The binder, a nanobody, covered a surface made of helices and an adjoining strand on a type II toxin-antitoxin system RelE/ParE family toxin from Methanomicrobiales. Both the structures and the verdicts on binding below were computed, and none was measured.

Target: MGLYEILVKAGAEKDITRLPYDVVPRILKKIEALSETPIPHGARKVSGTESLYRIRAGDYRIIYEVSHERRQITIVYVRHRHSAYRRL

Starting nanobody: QVQLQESGGGLVQAGGSLRLSCAASGYGSSTLNFAWYRQAPGKEREFVAAIESNGILKYADSVKGRFTISRDNAKNTVYLQMNSLKPEDTAVYYCAALNFASGRISYYWGQGTQVTVSS

Structure prediction before any mutation:
């Protein structure tokens, strides 16, 4: 199976630049792994959507979209799990 | 693509100093954030210090006042001056760079340089 291209929406880019540096390596490793496995073990589909998924990385959630047709992963958000206002 | 090469590690007595260098090659060095991480045996990599493309500096609490990160844009090199070294600073030190371009994320790691602080 070929690798998926990883794209990042502006919101996710902003989220990543604001992460504590301590968590950055773990977050980026999880995102990079999606290129081989777009729906890894532990991924959860976001209710009411066809193509949005979430995965955990420590205290953070990574929200992303999968396009099998384009073979693309688009990172939409990277948010702390206690960010109740941004429940996804 | 960015490549990172660390140097300057070695063996030093507690209380001593070392200066690490991270030479970057490739496109876009002025837009990168650079960071030093370290990894002791059996532990995960931990953050040490960062210098952001906008000039903001950040330090882990354990190194504040002892370590100074700086940048020489002409040489495309980031430095970590480590003073008042303690045995707890013993680790492999890694340079990292994060590159955002056109809605993509790339990050780069150097190979690491060993720092050993003897008591």
């Amino acid at each position: 199976m070929g690798l998926y291209e990883i794209l990042v929406k502006a919101g996710a880019e902003k989220d990543i630049t604001r992460l504590p540096y301590d968590v950055v390596p773990r977050i980026l490793k999880k995102i990079e792994a999606l290129s081989e496995t777009p729906i890894p073990h532990g991924a959860r589909k976001v209710s009411g959507t066809e193509s949005l998924y979430r995965i955990r990385a420590g205290d953070y959630r990574i929200i992303y979209e999968v396009s099998h047709e384009r073979r693309q992963i688009t990172i939409v958000y990277v948010r702390h799990r206690h960010s109740a206002y941004r429940r996804l | 693509q960015v490549q990172l090469q660390e140097s300057g590690g070695g063996l030093v007595q507690a209380g001593g100093s070392l200066r690490l260098s991270c030479a970057a090659s490739g496109y876009g060095s002025s837009t990168l954030n650079f960071a030093w991480y370290r990894q002791a045996p059996g532990k995960e990599r931990e953050f040490v210090a960062a210098i952001e493309s906008n000039g903001i500096l950040k330090y882990a609490d354990s190194v504040k006042g002892r370590f100074t990160i700086s940048r020489d844009n002409a040489k495309n090199t980031v430095y970590l001056q480590m003073n008042s070294l303690k045995p707890e600073d013993t680790a492999v030190y890694y340079c990292a760079a994060l590159n955002f371009a056109s809605g993509r994320i790339s990050y780069y790691w150097g190979q690491g340089t060993q720092v050993t602080v003897s008591s």

Numbering runs sequentially along each chain, without an antibody scheme. In the starting model, the target's Tyr21 was surrounded by the binder's Ala35, Tyr37, Phe47, Ala50, Glu52 and Lys58, while CDR3 reached across the helices to the strand carrying the target's Glu5 and Val8. Each trial mutated the template, meaning the best nanobody so far, and was compared with it.

## Trial 1: R104S+Y107H

R104S+Y107H, both in CDR3, was predicted to be harmless, and the template stayed. Ser104 gave up the salt bridge to the target's Glu5. His107 still lay against the target's Leu28 but lost the hydrogen bond to its Glu32, suggesting that neither polar link was essential.

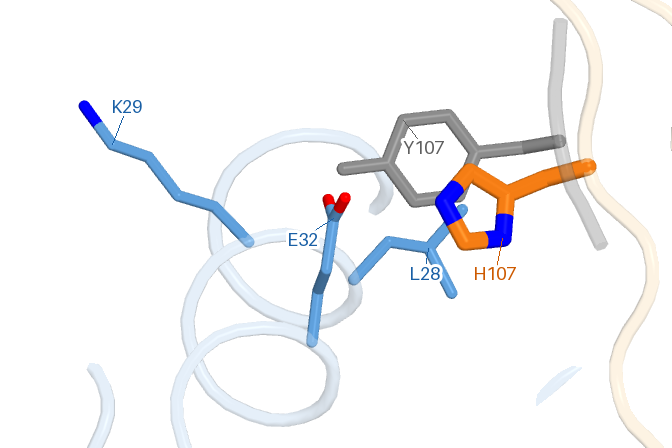
Y107H beside the target's Leu28, Lys29 and Glu32, with the old side chain gray, the new one orange and target residues blue. Here and below, any dashes link polar atoms that lie close in one sampled model; the text goes by what most predictions agree on, which may be fewer bonds.

## Trial 2: L98V+G103M

The CDR3 pair L98V+G103M ranked worse. Val98 rested on the target's Leu28, which leucine had only grazed, and Met103 kept the backbone hydrogen bond to the target's Val8 while reaching its Lys9. The binder's Phe47 lost its backbone hydrogen bond to the target's Asp22, but the contacts offered no clear explanation.

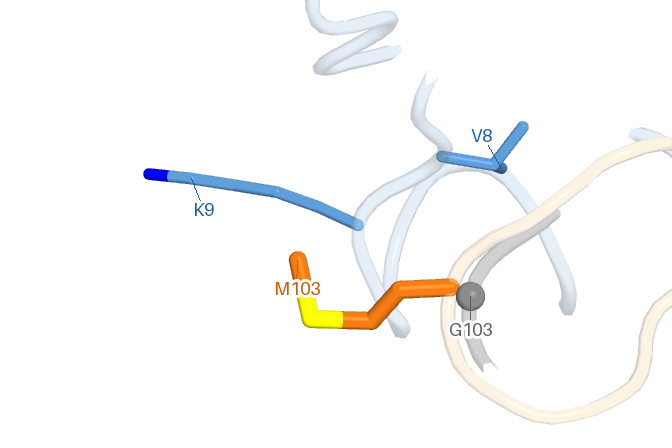
G103M with the target's Val8 and Lys9.

## Trial 3: S29F+L57T

S29F+L57T, in CDR1 and CDR2 respectively, left predicted affinity about the same and was not kept. Neither position engaged the target steadily, before or after. The binder's Phe47 again lost its backbone bond, which therefore seemed dispensable.

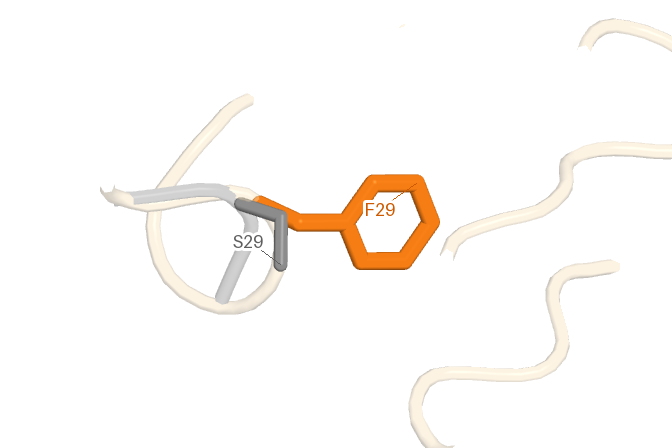
S29F, with the old binder laid onto the new pose and no target residue near enough to draw.

## Trial 4: G103Y+R104F

G103Y+R104F was computed to be unfavorable. Tyr103 lost glycine's backbone bond to the target's Val8 and merely brushed its Ile6 and Leu7, while Phe104 replaced the salt bridge with no lasting contact. The binder's Ala35 also left the target's Tyr21. Adjacent bulky rings may have kept CDR3 from pairing with the strand.

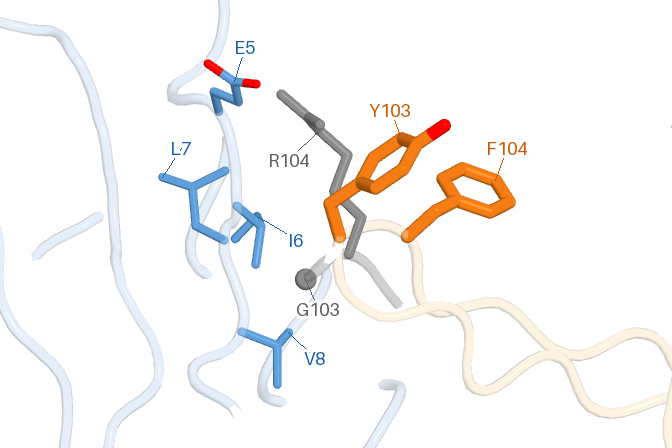
G103Y+R104F alongside the target's Glu5, Ile6, Leu7 and Val8.

## Trial 5: L98K+Y107L

L98K+Y107L was predicted to weaken binding. Lys98 traded faint contacts with the target's Ile16 and Leu28 for an equally faint one with its Val24. Leu107 held the target's Leu28 but could not hydrogen-bond to its Glu32. A charge amid nonpolar side chains was a plausible cost, though the mutations were not separated.

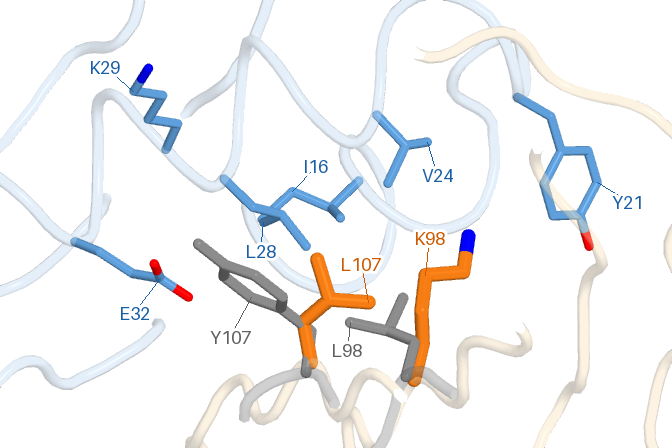
L98K+Y107L among the target's Ile16, Tyr21, Val24, Leu28 and Glu32.

## Trial 6: E52L+Y107P

With E52L+Y107P, predicted affinity decreased sharply, and the binder could not be placed reliably. Leucine in CDR2 could not reproduce the hydrogen bond from Glu52 to the target's Tyr21. Proline removed the ring that had covered the target's Leu28 and may also have distorted the CDR3 backbone.

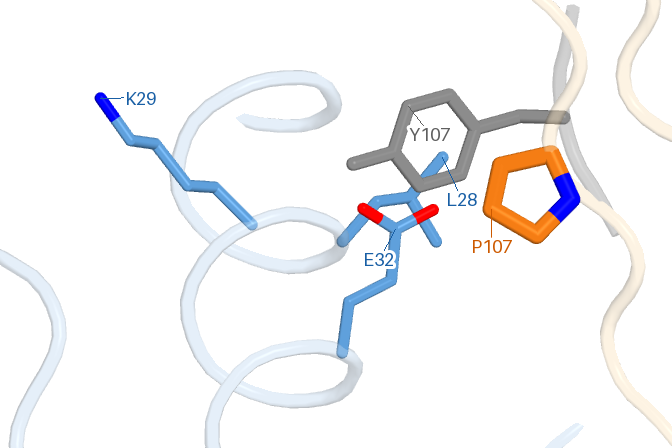
Y107P with the target's Leu28, Lys29 and Glu32.

## Trial 7: L98Q+G103M

L98Q+G103M ranked worse and gave no dependable model of the complex. A polar amide replaced the leucine near the target's Ile16 and Leu28, and the strand-pairing glycine acquired a side chain. Every variant replacing the binder's Gly103 had fared worse, hinting that its backbone freedom mattered, although it never changed alone.

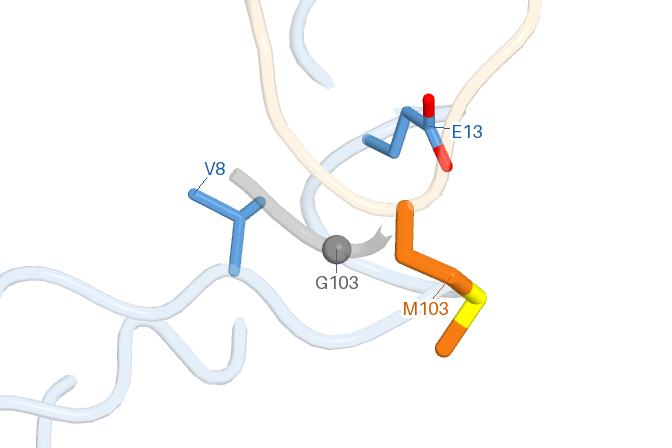
G103M with the target's Val8 and Glu13.

## Trial 8: E52D+Y107R

E52D+Y107R was computed to be roughly neutral, so the template stood. The shorter Asp52 no longer reached the target's Tyr21, nor did the binder's Ala35. Arg107 stayed on the target's Leu28, formed a salt bridge with its Glu32 and hydrogen-bonded to its Pro25 backbone. These gains may have offset the losses.

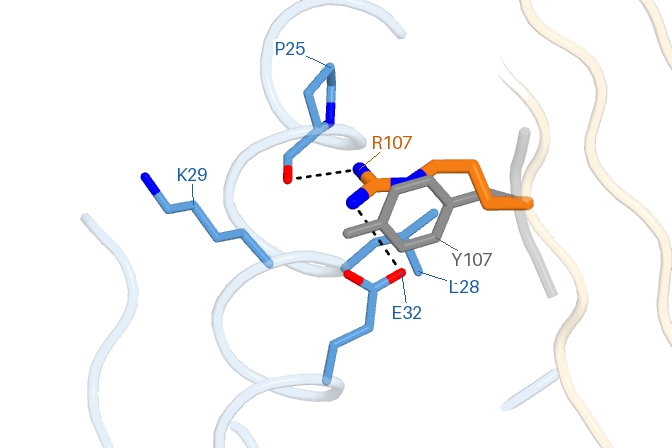
Y107R beside the target's Pro25, Leu28, Lys29 and Glu32.

## Trial 9: A35W+K58M

A35W+K58M was predicted to be very harmful, and no trustworthy binding geometry emerged. Ala35 in CDR1 and Lys58 in CDR2 had both lined the pocket for the target's Tyr21. Tryptophan probably filled space that the ring needed, though methionine may have contributed.

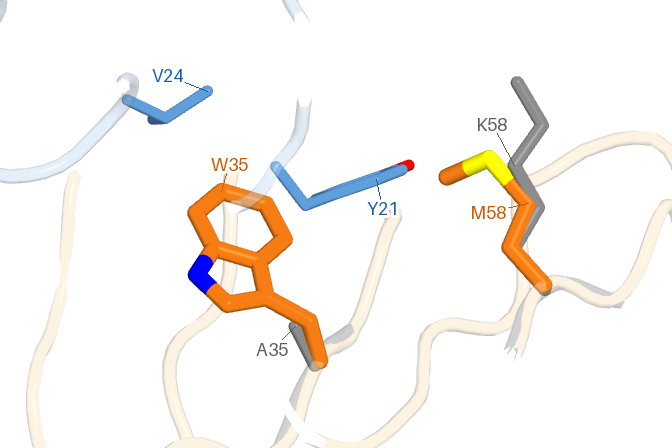
A35W+K58M laid onto the template's pose, with the target's Tyr21 and Val24.

## Trial 10: A50S+L98I

A50S+L98I ranked far worse, leaving the binder's placement uncertain. Serine put a hydroxyl where the methyl of Ala50, in CDR2, had met the target's Tyr21. Isoleucine moved the side-chain branch near the target's Ile16 and Leu28. Either could have spoiled a close fit, but there were no reliable contacts to check.

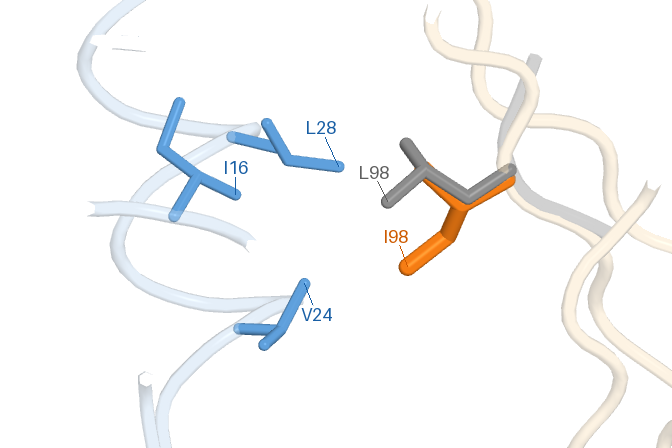
L98I with the target's Ile16, Val24 and Leu28.

## Trial 11: K58F+Y107F

K58F+Y107F ranked about level with the template and was set aside. Phe58 leaned on the target's Tyr21, as lysine had, and Phe107 covered the target's Val24 and Leu28 without bonding to its Glu32. Nonpolar contact apparently sufficed at both positions, even though the binder's Ala35 contact and Phe47 backbone bond lapsed.

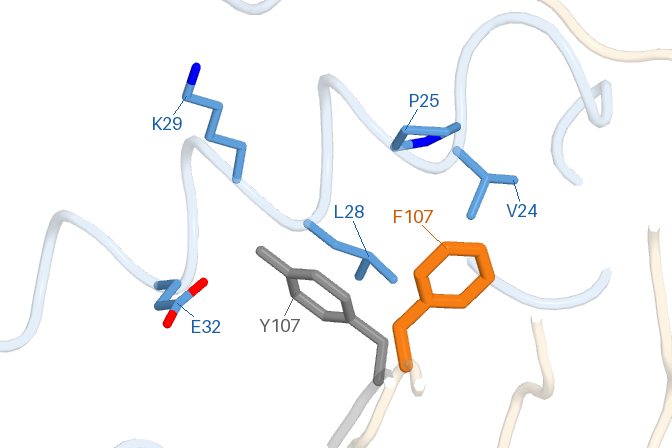
Y107F with the target's Val24, Pro25, Leu28, Lys29 and Glu32.

## Trial 12: S29F+F100V

S29F+F100V was predicted to strengthen binding and became the template. Position 29 remained off the interface, while Val100 in CDR3 kept phenylalanine's contacts with the target's Glu13, Ile16 and Thr17. The binder's Ser102 gained a backbone hydrogen bond to that glutamate, and its Phe47 backbone bond disappeared. Since S29F had been neutral alongside L57T, the smaller valine may have let the loop settle, but it was not tested alone.

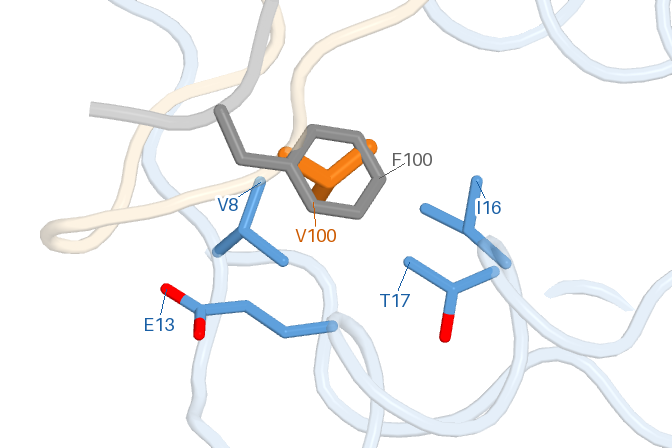
F100V against the target's Val8, Glu13, Ile16 and Thr17.

## Trial 13: S102G+S106N

With S102G+S106N in CDR3, predicted affinity increased greatly, and both mutations were carried forward. Gly102 retained the backbone bond to the target's Glu13, and position 106 still had no persistent partner. The binder's Leu98 closed onto the target's Leu28, while the binder's Val100 left the target's Thr17. Such small shifts hardly explained the gain, which may have reflected a more comfortable loop conformation.

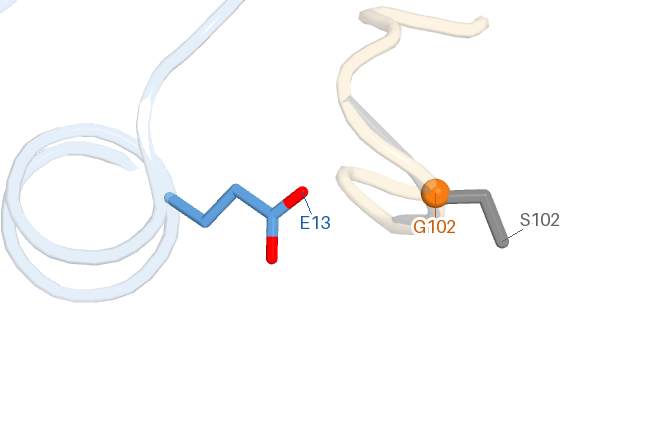
S102G beside the target's Glu13.

## Trial 14: R104N+I105F

R104N+I105F was computed to be strongly unfavorable and was dropped. Asn104 lost the salt bridge to the target's Glu5, only skimming its Val8 and Glu13. Ile105 had nestled among the target's Val8, Ile16, Leu28 and Ile31, and phenylalanine lost Ile16 from that set. Packing by the binder's Glu52 and Leu98 also lapsed. Because the salt bridge had seemed expendable earlier, a poorly fitting ring was the likelier cause.

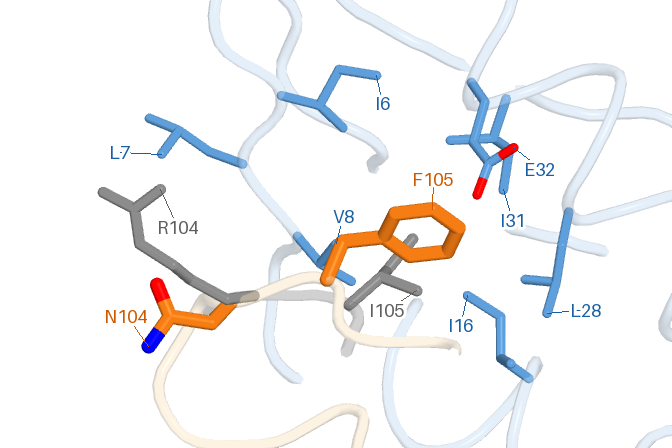
R104N+I105F with target residues including Val8, Ile16, Leu28 and Ile31.

## Trial 15: L32Y+N106Y

L32Y+N106Y, in CDR1 and CDR3 respectively, ranked better and became the template. Neither position touched the target consistently before or after mutation, so the contacts left this result unexplained.

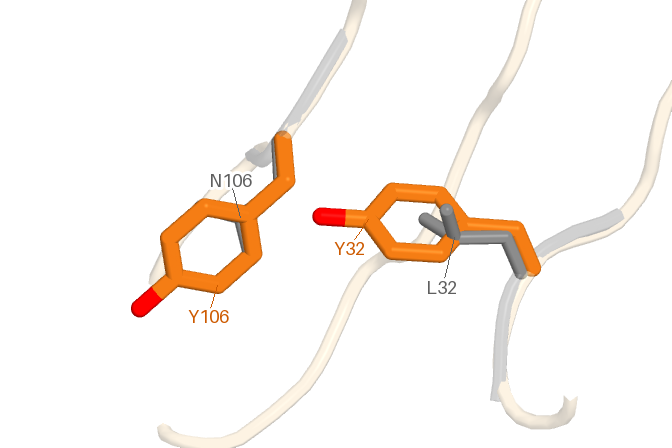
L32Y+N106Y, with no target residue close enough to draw.

## Trial 16: N33P+E52D

N33P+E52D was predicted to weaken binding and was not kept. Pro33 in CDR1 lost a glancing contact with the target's Tyr21, Asp52 lost both packing and hydrogen bonding to it, and the binder's Ala35 disengaged too. The binder's Gly102 and Gly103 lost backbone bonds to the target's Glu13. The binder's restored Phe47 bond and new Leu98 contacts with the target's Val24 and Pro25 apparently did not compensate.

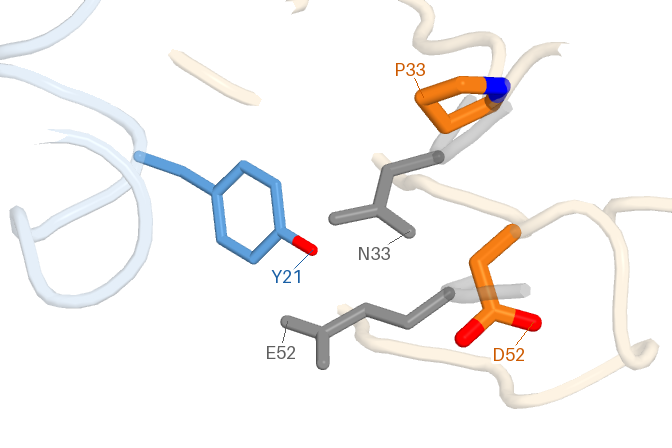
N33P+E52D near the target's Tyr21.

## What the predictions favored

The best design came from trial 15. It carried S29F+L32Y+F100V+S102G+S106Y, ranked far better than the start and had a confidently predicted interface.

Final nanobody: QVQLQESGGGLVQAGGSLRLSCAASGYGFSTYNFAWYRQAPGKEREFVAAIESNGILKYADSVKGRFTISRDNAKNTVYLQMNSLKPEDTAVYYCAALNVAGGRIYYYWGQGTQVTVSS

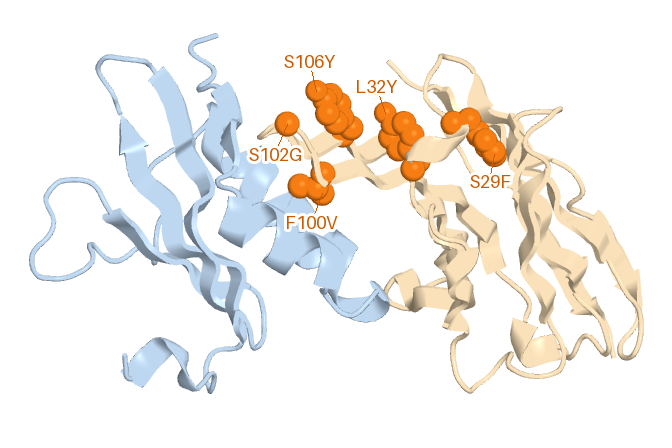
The final complex, with the target pale blue, the binder pale orange and side chains that differ from the start as orange spheres.

The predictions favored a close-fitting pocket for the target's Tyr21, built from the binder's small Ala35 and Ala50, aromatic Tyr37 and Phe47, and a Glu52 long enough to hydrogen-bond. Lysine or phenylalanine served at binder position 58. The target's nonpolar patch around Ile16 and Leu28 suited the binder's aliphatic Leu98, Val100 and Ile105. Binder position 107 accepted several aromatic residues or arginine, all of which covered that leucine.

The favored CDR3 had glycines at 102 and 103, bonding through the backbone to the target's Glu13 and Val8, whereas links to the target's Glu5 and Glu32 seemed optional. Since mutations came in pairs, the things to avoid remained inferences: bulk at binder positions 35, 103 and 105, polarity at 50, replacement of Leu98, proline at 107, and an uncompensated loss of Glu52.